# Designing a nanobody against a chagasin domain protein

The target is a proteinase inhibitor I42 chagasin domain-containing protein from Hyphomicrobiales.

Target sequence: MALALAAPVARAQQAMRLAPGESRVLTFAENPSTGYTWAIDKAASQGLDIVAIEDLGHSRGADMPGAPGTRRWSLRALKPGHAEILFANRRPWERTPIETRRVVVDVAQ

Starting nanobody, numbered sequentially along the chain: QVQLQESGGGLEQPGGSLRLSCATSGVLSSFKEVGWYRQAPGKQRELVATFIGAVGIKYADFVEGRFTISRDNAKNTVYLQMNGLRPEDTAVYYCHALKATGDPDVSALYWGQGTQVTVSS

Co-folded model of the target and the binder:
């Protein structure tokens, strides 16, 4: 009798604890030559008013066509509160992402 | 907590030169990245040049060999030598630094307050 397999644990949900004014850079692996790029799913996110997020764009890893790289995002804490930001790595014309990343932010009083 | 202090901005004529300095309160070798961004009025902040780790350097395409990043580890200071200045180089130039946080996907980000560079037309 096989037991039901547990779903793989989602990539880290550990809260990022910040004071107002503190900033972080989020760096995610990305290969846009395949059409897959990271974006924020605002509808699946909450508390976005407590942070300022700036897309810093893609950086190539190797200097060759089609090379994978990273996408970076700047995140600055604005005011106390709780935010959950869902990033999705998908082709913009497709509904289903190949990967998601949930970033939890707690900004201290 | 890392503090960054820029200096060396000012007014120059096209073709002129400026040298920017960024004094850091942290040890330069401890940063994943340290370097320069700029922000022109009405534009988003953009990379100019940065050290990556011990030996890496990255320049934005628009630099086109006109700017050189350097550092003095003993003084915990990063420099940007800007030659061949153009009016489109007019911007506030910010020192930036990234430190590891224990999460490989997350770095702590520090900005200086910026120094104004103005290139007259």

All structures and effects on binding here are computed estimates, and none has been tested experimentally.

## 1. V106->F

We begin in the nanobody's CDR3 with V106->F, which is predicted to impair binding severely. Valine nestles against the target's M16, R24 and L26, but with phenylalanine the model finds no reliable binding arrangement. The ring is probably too large for that space.

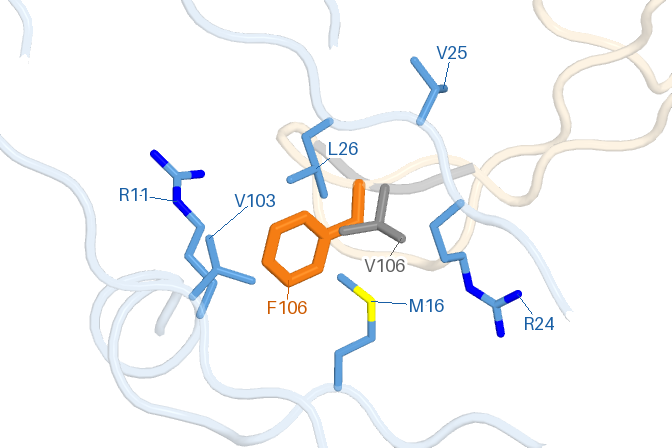
V106->F near target M16, R24 and L26, with the old side chain gray, the new one orange and target residues blue. Throughout, dashed lines are the polar contacts of just the one model drawn; the text counts only contacts that most of the models share.

## 2. L109->T

Further along CDR3, L109->T leaves predicted binding about the same. Threonine still touches target S23 and V25, but loses leucine's contact with R24 and the backbone hydrogen bond to S23. A new salt bridge between binder D103 and target R101 may compensate. We keep leucine.

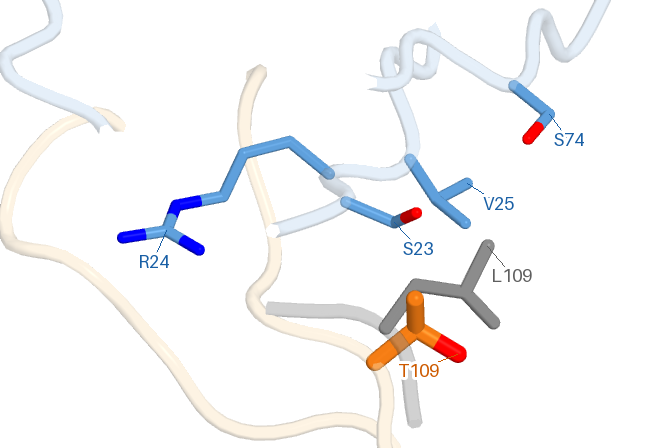
L109->T beside target S23, R24, V25 and S74.

## 3. A108->D

Next door, A108->D is predicted to improve binding greatly. Alanine simply rests against target R24, while aspartate adds a salt bridge to it. The binder's framework also gains contacts, Q44 with target D55 and R45 with target E54, so the charge pair may be only part of the explanation. This becomes the best design so far.

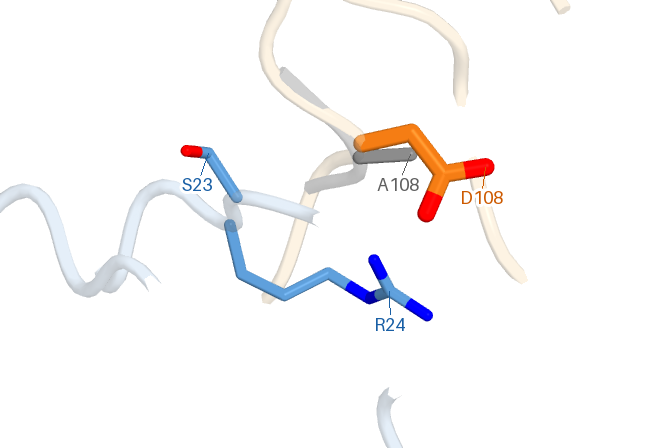
A108->D beside target S23 and R24.

## 4. V106->P

With V106->P, we see a large predicted impairment of binding. Valine's contacts with target M16, R24 and L26 give way to an uncertain complex. Proline restricts the backbone, and may distort a stretch that pairs with the target's strand on either side.

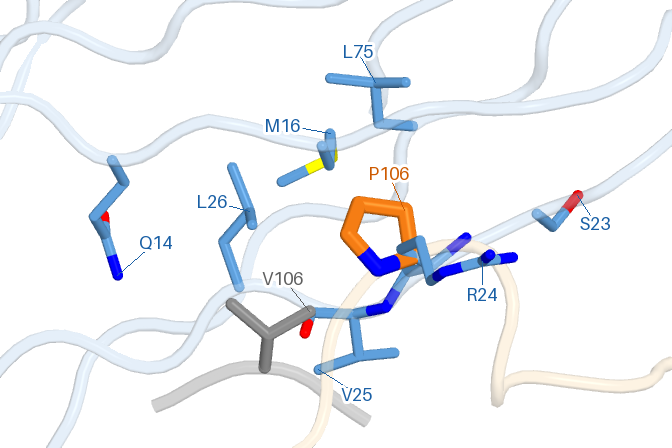
V106->P, overlaid on the earlier design's pose, near target M16, R24 and L26.

## 5. S107->T, D108->I and L109->T

Together, S107->T, D108->I and L109->T are predicted to impair binding sharply. The original residues supply backbone hydrogen bonds to target V25 and S23 and the salt bridge to R24; the variant cannot be placed reliably. Since T109 was tolerated earlier, suspicion falls on the other two replacements, though neither is isolated here.

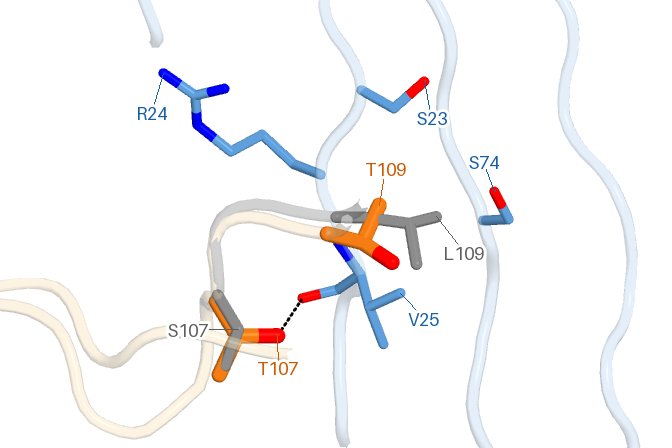
S107->T and L109->T beside target S23, R24, V25 and S74.

## 6. D105->Q, D108->E and L109->F

The combination of D105->Q, D108->E and L109->F is expected to impair binding heavily. Before, the two aspartates pair with target R101 and R24, and leucine lies against S23, R24, V25 and S74. Afterward, no convincing complex emerges. All three side chains grow, so crowding is plausible, but we cannot single one out.

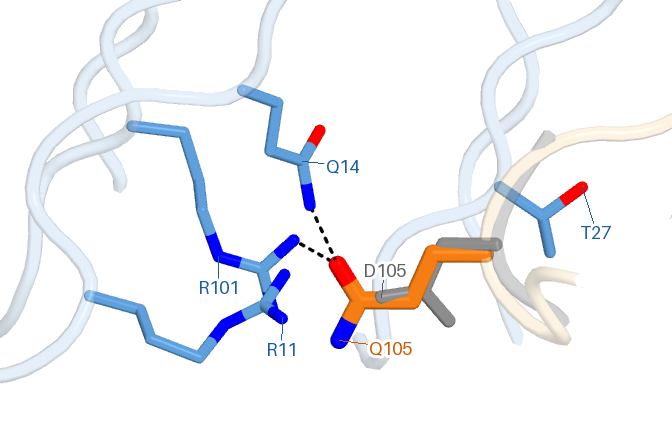
D105->Q with target R11, Q14, T27 and R101.

## 7. L98->F

Near the start of CDR3, L98->F is predicted to improve binding. Leucine touches only target V25, whereas phenylalanine also reaches R72. An aromatic face suits the flat, charged end of an arginine, which may outweigh the loss of a hydrogen bond between binder D103 and target Q14. F98 joins D108 in the best design so far.

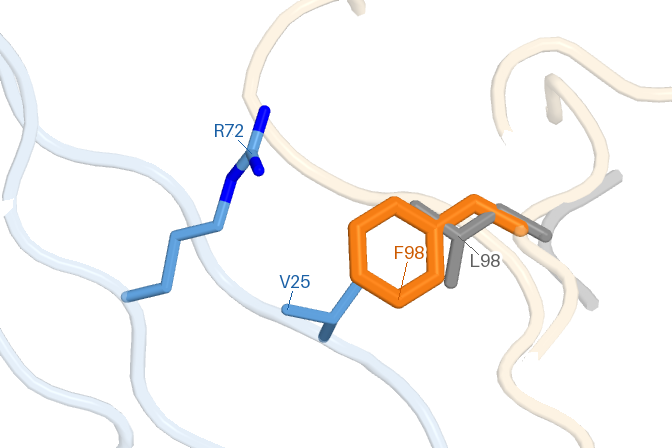
L98->F with target V25 and R72.

## 8. S107->I

The replacement S107->I is predicted to impair binding markedly. Serine's backbone hydrogen-bonds to that of target V25, and with isoleucine the model no longer settles on an arrangement. A bulky, branched side chain may keep the two backbones apart.

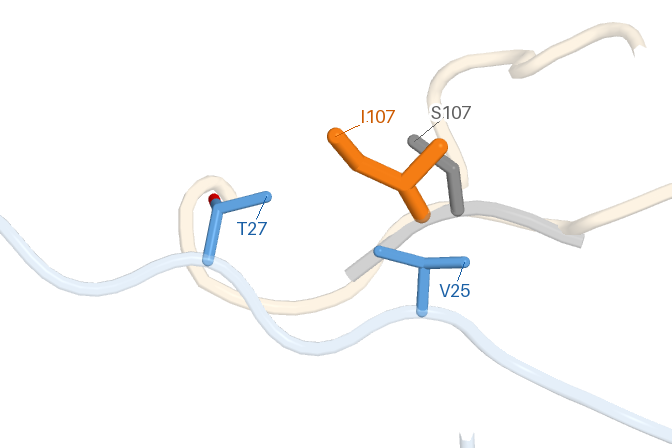
S107->I near target V25 and T27.

## 9. L109->Y

For L109->Y, the prediction is strongly impaired binding. Leucine fits against target S23, R24, V25 and S74 while bonding to the S23 backbone; tyrosine yields no dependable complex. A site that accepts leucine or threonine seems to lack room for a ring.

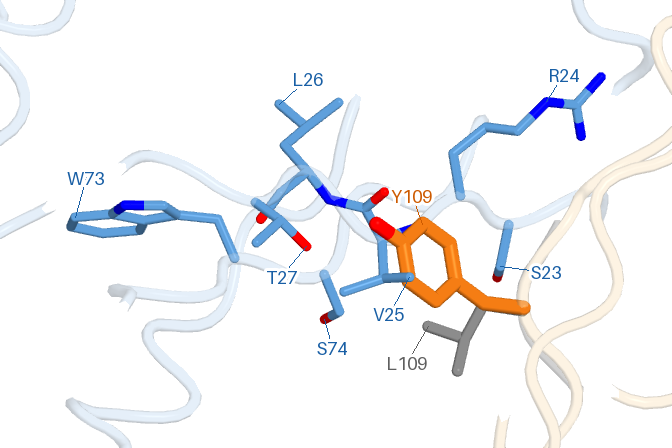
L109->Y, overlaid on the earlier design's pose, near target S23, R24, V25 and S74.

## 10. F98->V

Trying F98->V, we find it is predicted to impair binding substantially. Valine still touches target V25 but falls short of R72. Phenylalanine ranks above both leucine and valine here, which suggests that spanning both target residues matters.

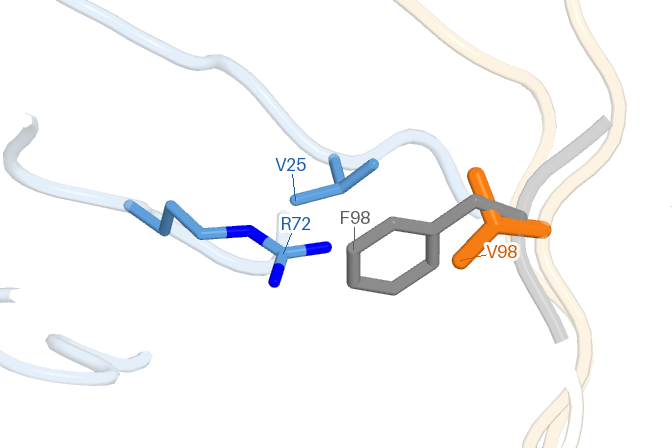
F98->V with target V25 and R72.

## 11. S107->A

S107->A makes little difference to predicted binding. The backbone hydrogen bond to target V25 survives without serine's hydroxyl. Set beside isoleucine, this suggests that small size is what counts. Serine stays.

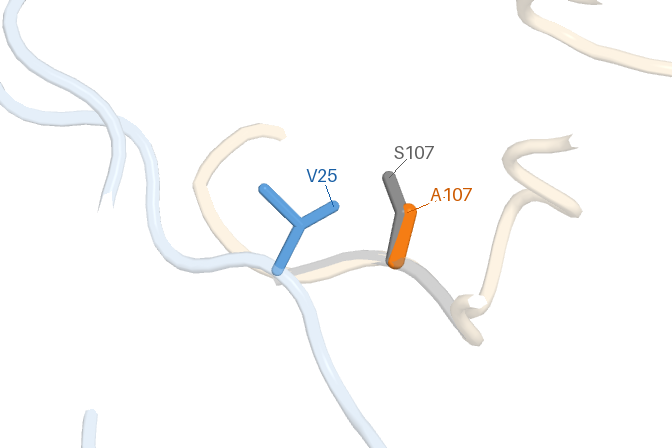
S107->A beside target V25.

## 12. D105->N

After D105->N, predicted binding is essentially unchanged. The salt bridge to target R101 gives way to a hydrogen bond from the binder's backbone, and the backbone pairing with T27 holds. Binder D103 also regains its bond to target Q14. The charge looks dispensable, but with no gain we retain aspartate.

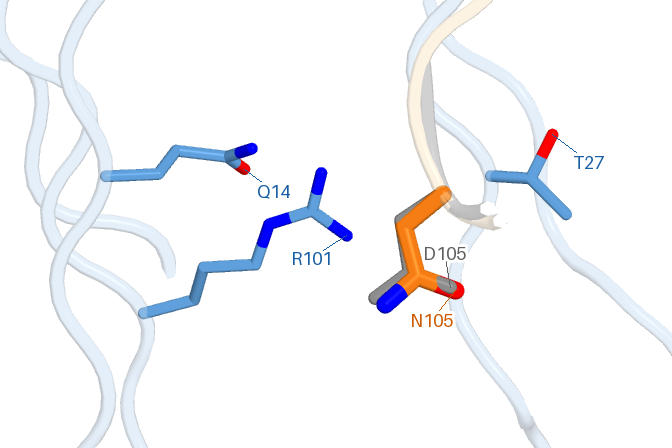
D105->N with target Q14, T27 and R101.

## 13. D108->S

D108->S has no appreciable predicted effect on binding. Serine gives up the salt bridge to target R24 and only grazes S23 and R24. So that bridge is apparently not essential, and the contacts do not fully explain aspartate's earlier advantage over alanine. We continue with D108.

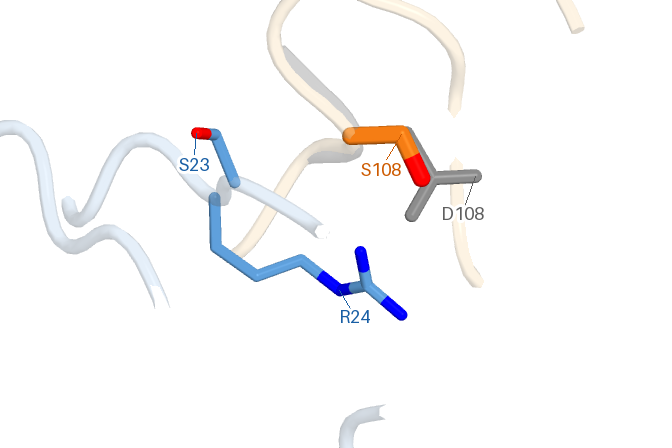
D108->S beside target S23 and R24.

## 14. V55->G, K58->E and D108->V

Combining V55->G and K58->E in CDR2 with D108->V in CDR3 is predicted to improve binding. Binder position 55 makes no lasting contact before or after, and V108 trades the salt bridge for packing against target R24.

At binder position 58, lysine offers a hydrogen bond to the backbone of target R60. Glutamate lies along S59, R60 and G61, bonding to S59 and to the backbone of the other two. Binder I52 now meets target G61, the backbone of binder Y59 bonds to target R60, and binder Y37 bonds to target R72.

An acidic side chain plausibly suits this arginine-bearing loop, but no replacement can take the credit alone. All three enter the best design so far.

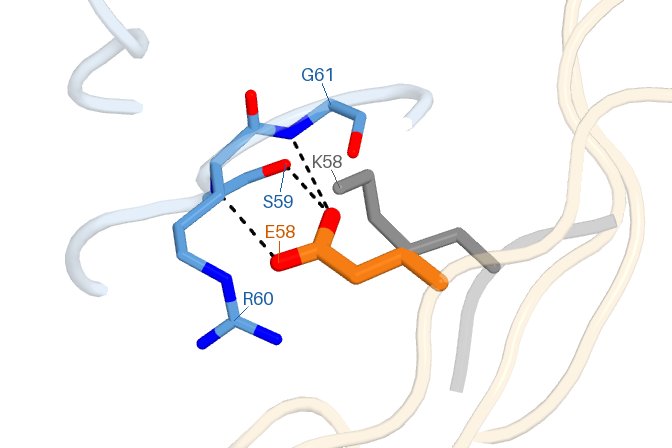
K58->E beside target S59, R60 and G61.

## 15. I52->L, F98->L and D105->Y

Made together, I52->L, F98->L and D105->Y are predicted to impair binding greatly. L52 still touches target G61. L98 keeps V25 but loses R72, and binder Y37 loses its bond to that same arginine. Y105 keeps the backbone bond to target T27 but rests against R101 without a salt bridge. Undoing the phenylalanine probably contributes, though tyrosine may too.

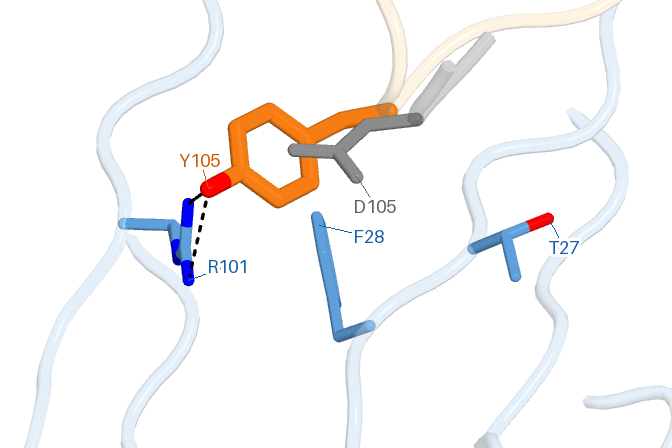
D105->Y with target T27, F28 and R101.

## 16. I52->L

On its own, I52->L leaves predicted binding roughly level. Leucine keeps the contact with target G61 and adds A62, to no evident benefit. This points to positions 98 and 105 for the preceding loss. We keep isoleucine.

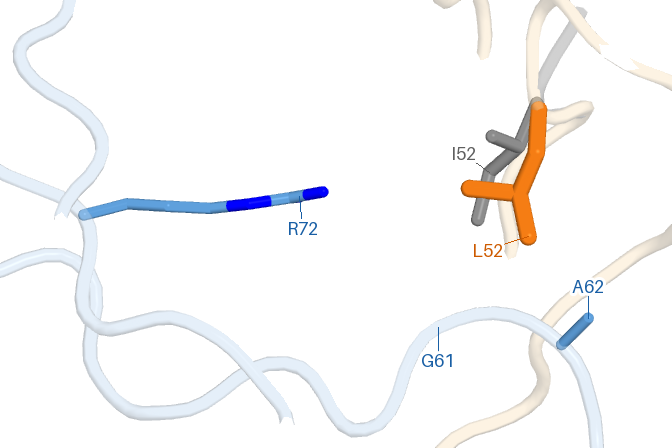
I52->L near target G61, A62 and R72.

## 17. D105->N

Revisited in the current design, D105->N again has little predicted effect on binding. The backbone bond to target T27 remains, while the salt bridge to R101 disappears with nothing in its place. The backbone pairing seems to matter more than the charge, and D105 stays.

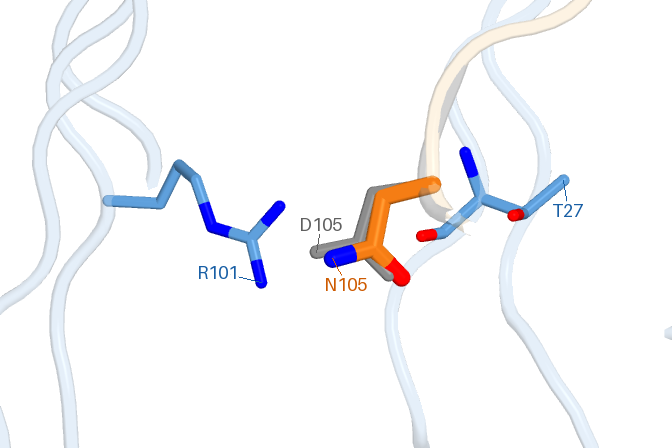
D105->N with target T27 and R101.

## What the target wants

The best design overall is variant 14, which carries V55->G, K58->E, L98->F and A108->V and is predicted to bind far better than the starting nanobody.

Its sequence: QVQLQESGGGLEQPGGSLRLSCATSGVLSSFKEVGWYRQAPGKQRELVATFIGAGGIEYADFVEGRFTISRDNAKNTVYLQMNGLRPEDTAVYYCHAFKATGDPDVSVLYWGQGTQVTVSS

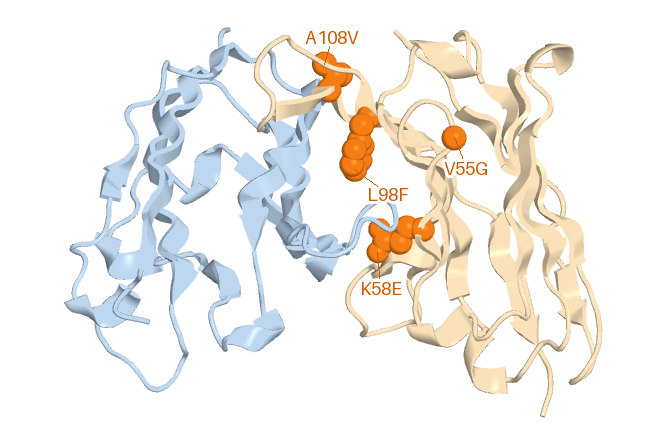
The whole final complex, with the target pale blue, the binder pale orange and side chains that differ from the start as orange spheres.

The predictions favor a CDR3 that lies along the target's strand, with binder positions 105, 107 and 109 bonding to the backbone of T27, V25 and S23. They favor valine at 106, a small residue at 107, and leucine or threonine at 109. Position 105 takes aspartate or asparagine. Position 108, facing target R24, accepts aspartate, serine or, in the combination tried, valine.

An aromatic ring is favored at binder position 98, spanning target V25 and R72, an arginine also held by binder E33 and Y37. At the target's R60 loop, the best model places binder E58, supported by I52, Y59 and a salt bridge from D61. The framework completes the interface, with Q44, R45 and W111 against target D55, E54 and L56, respectively.

The predictions argue against rings at binder positions 106 and 109, proline at 106, bulk at 107, and shrinking the side chain at 98.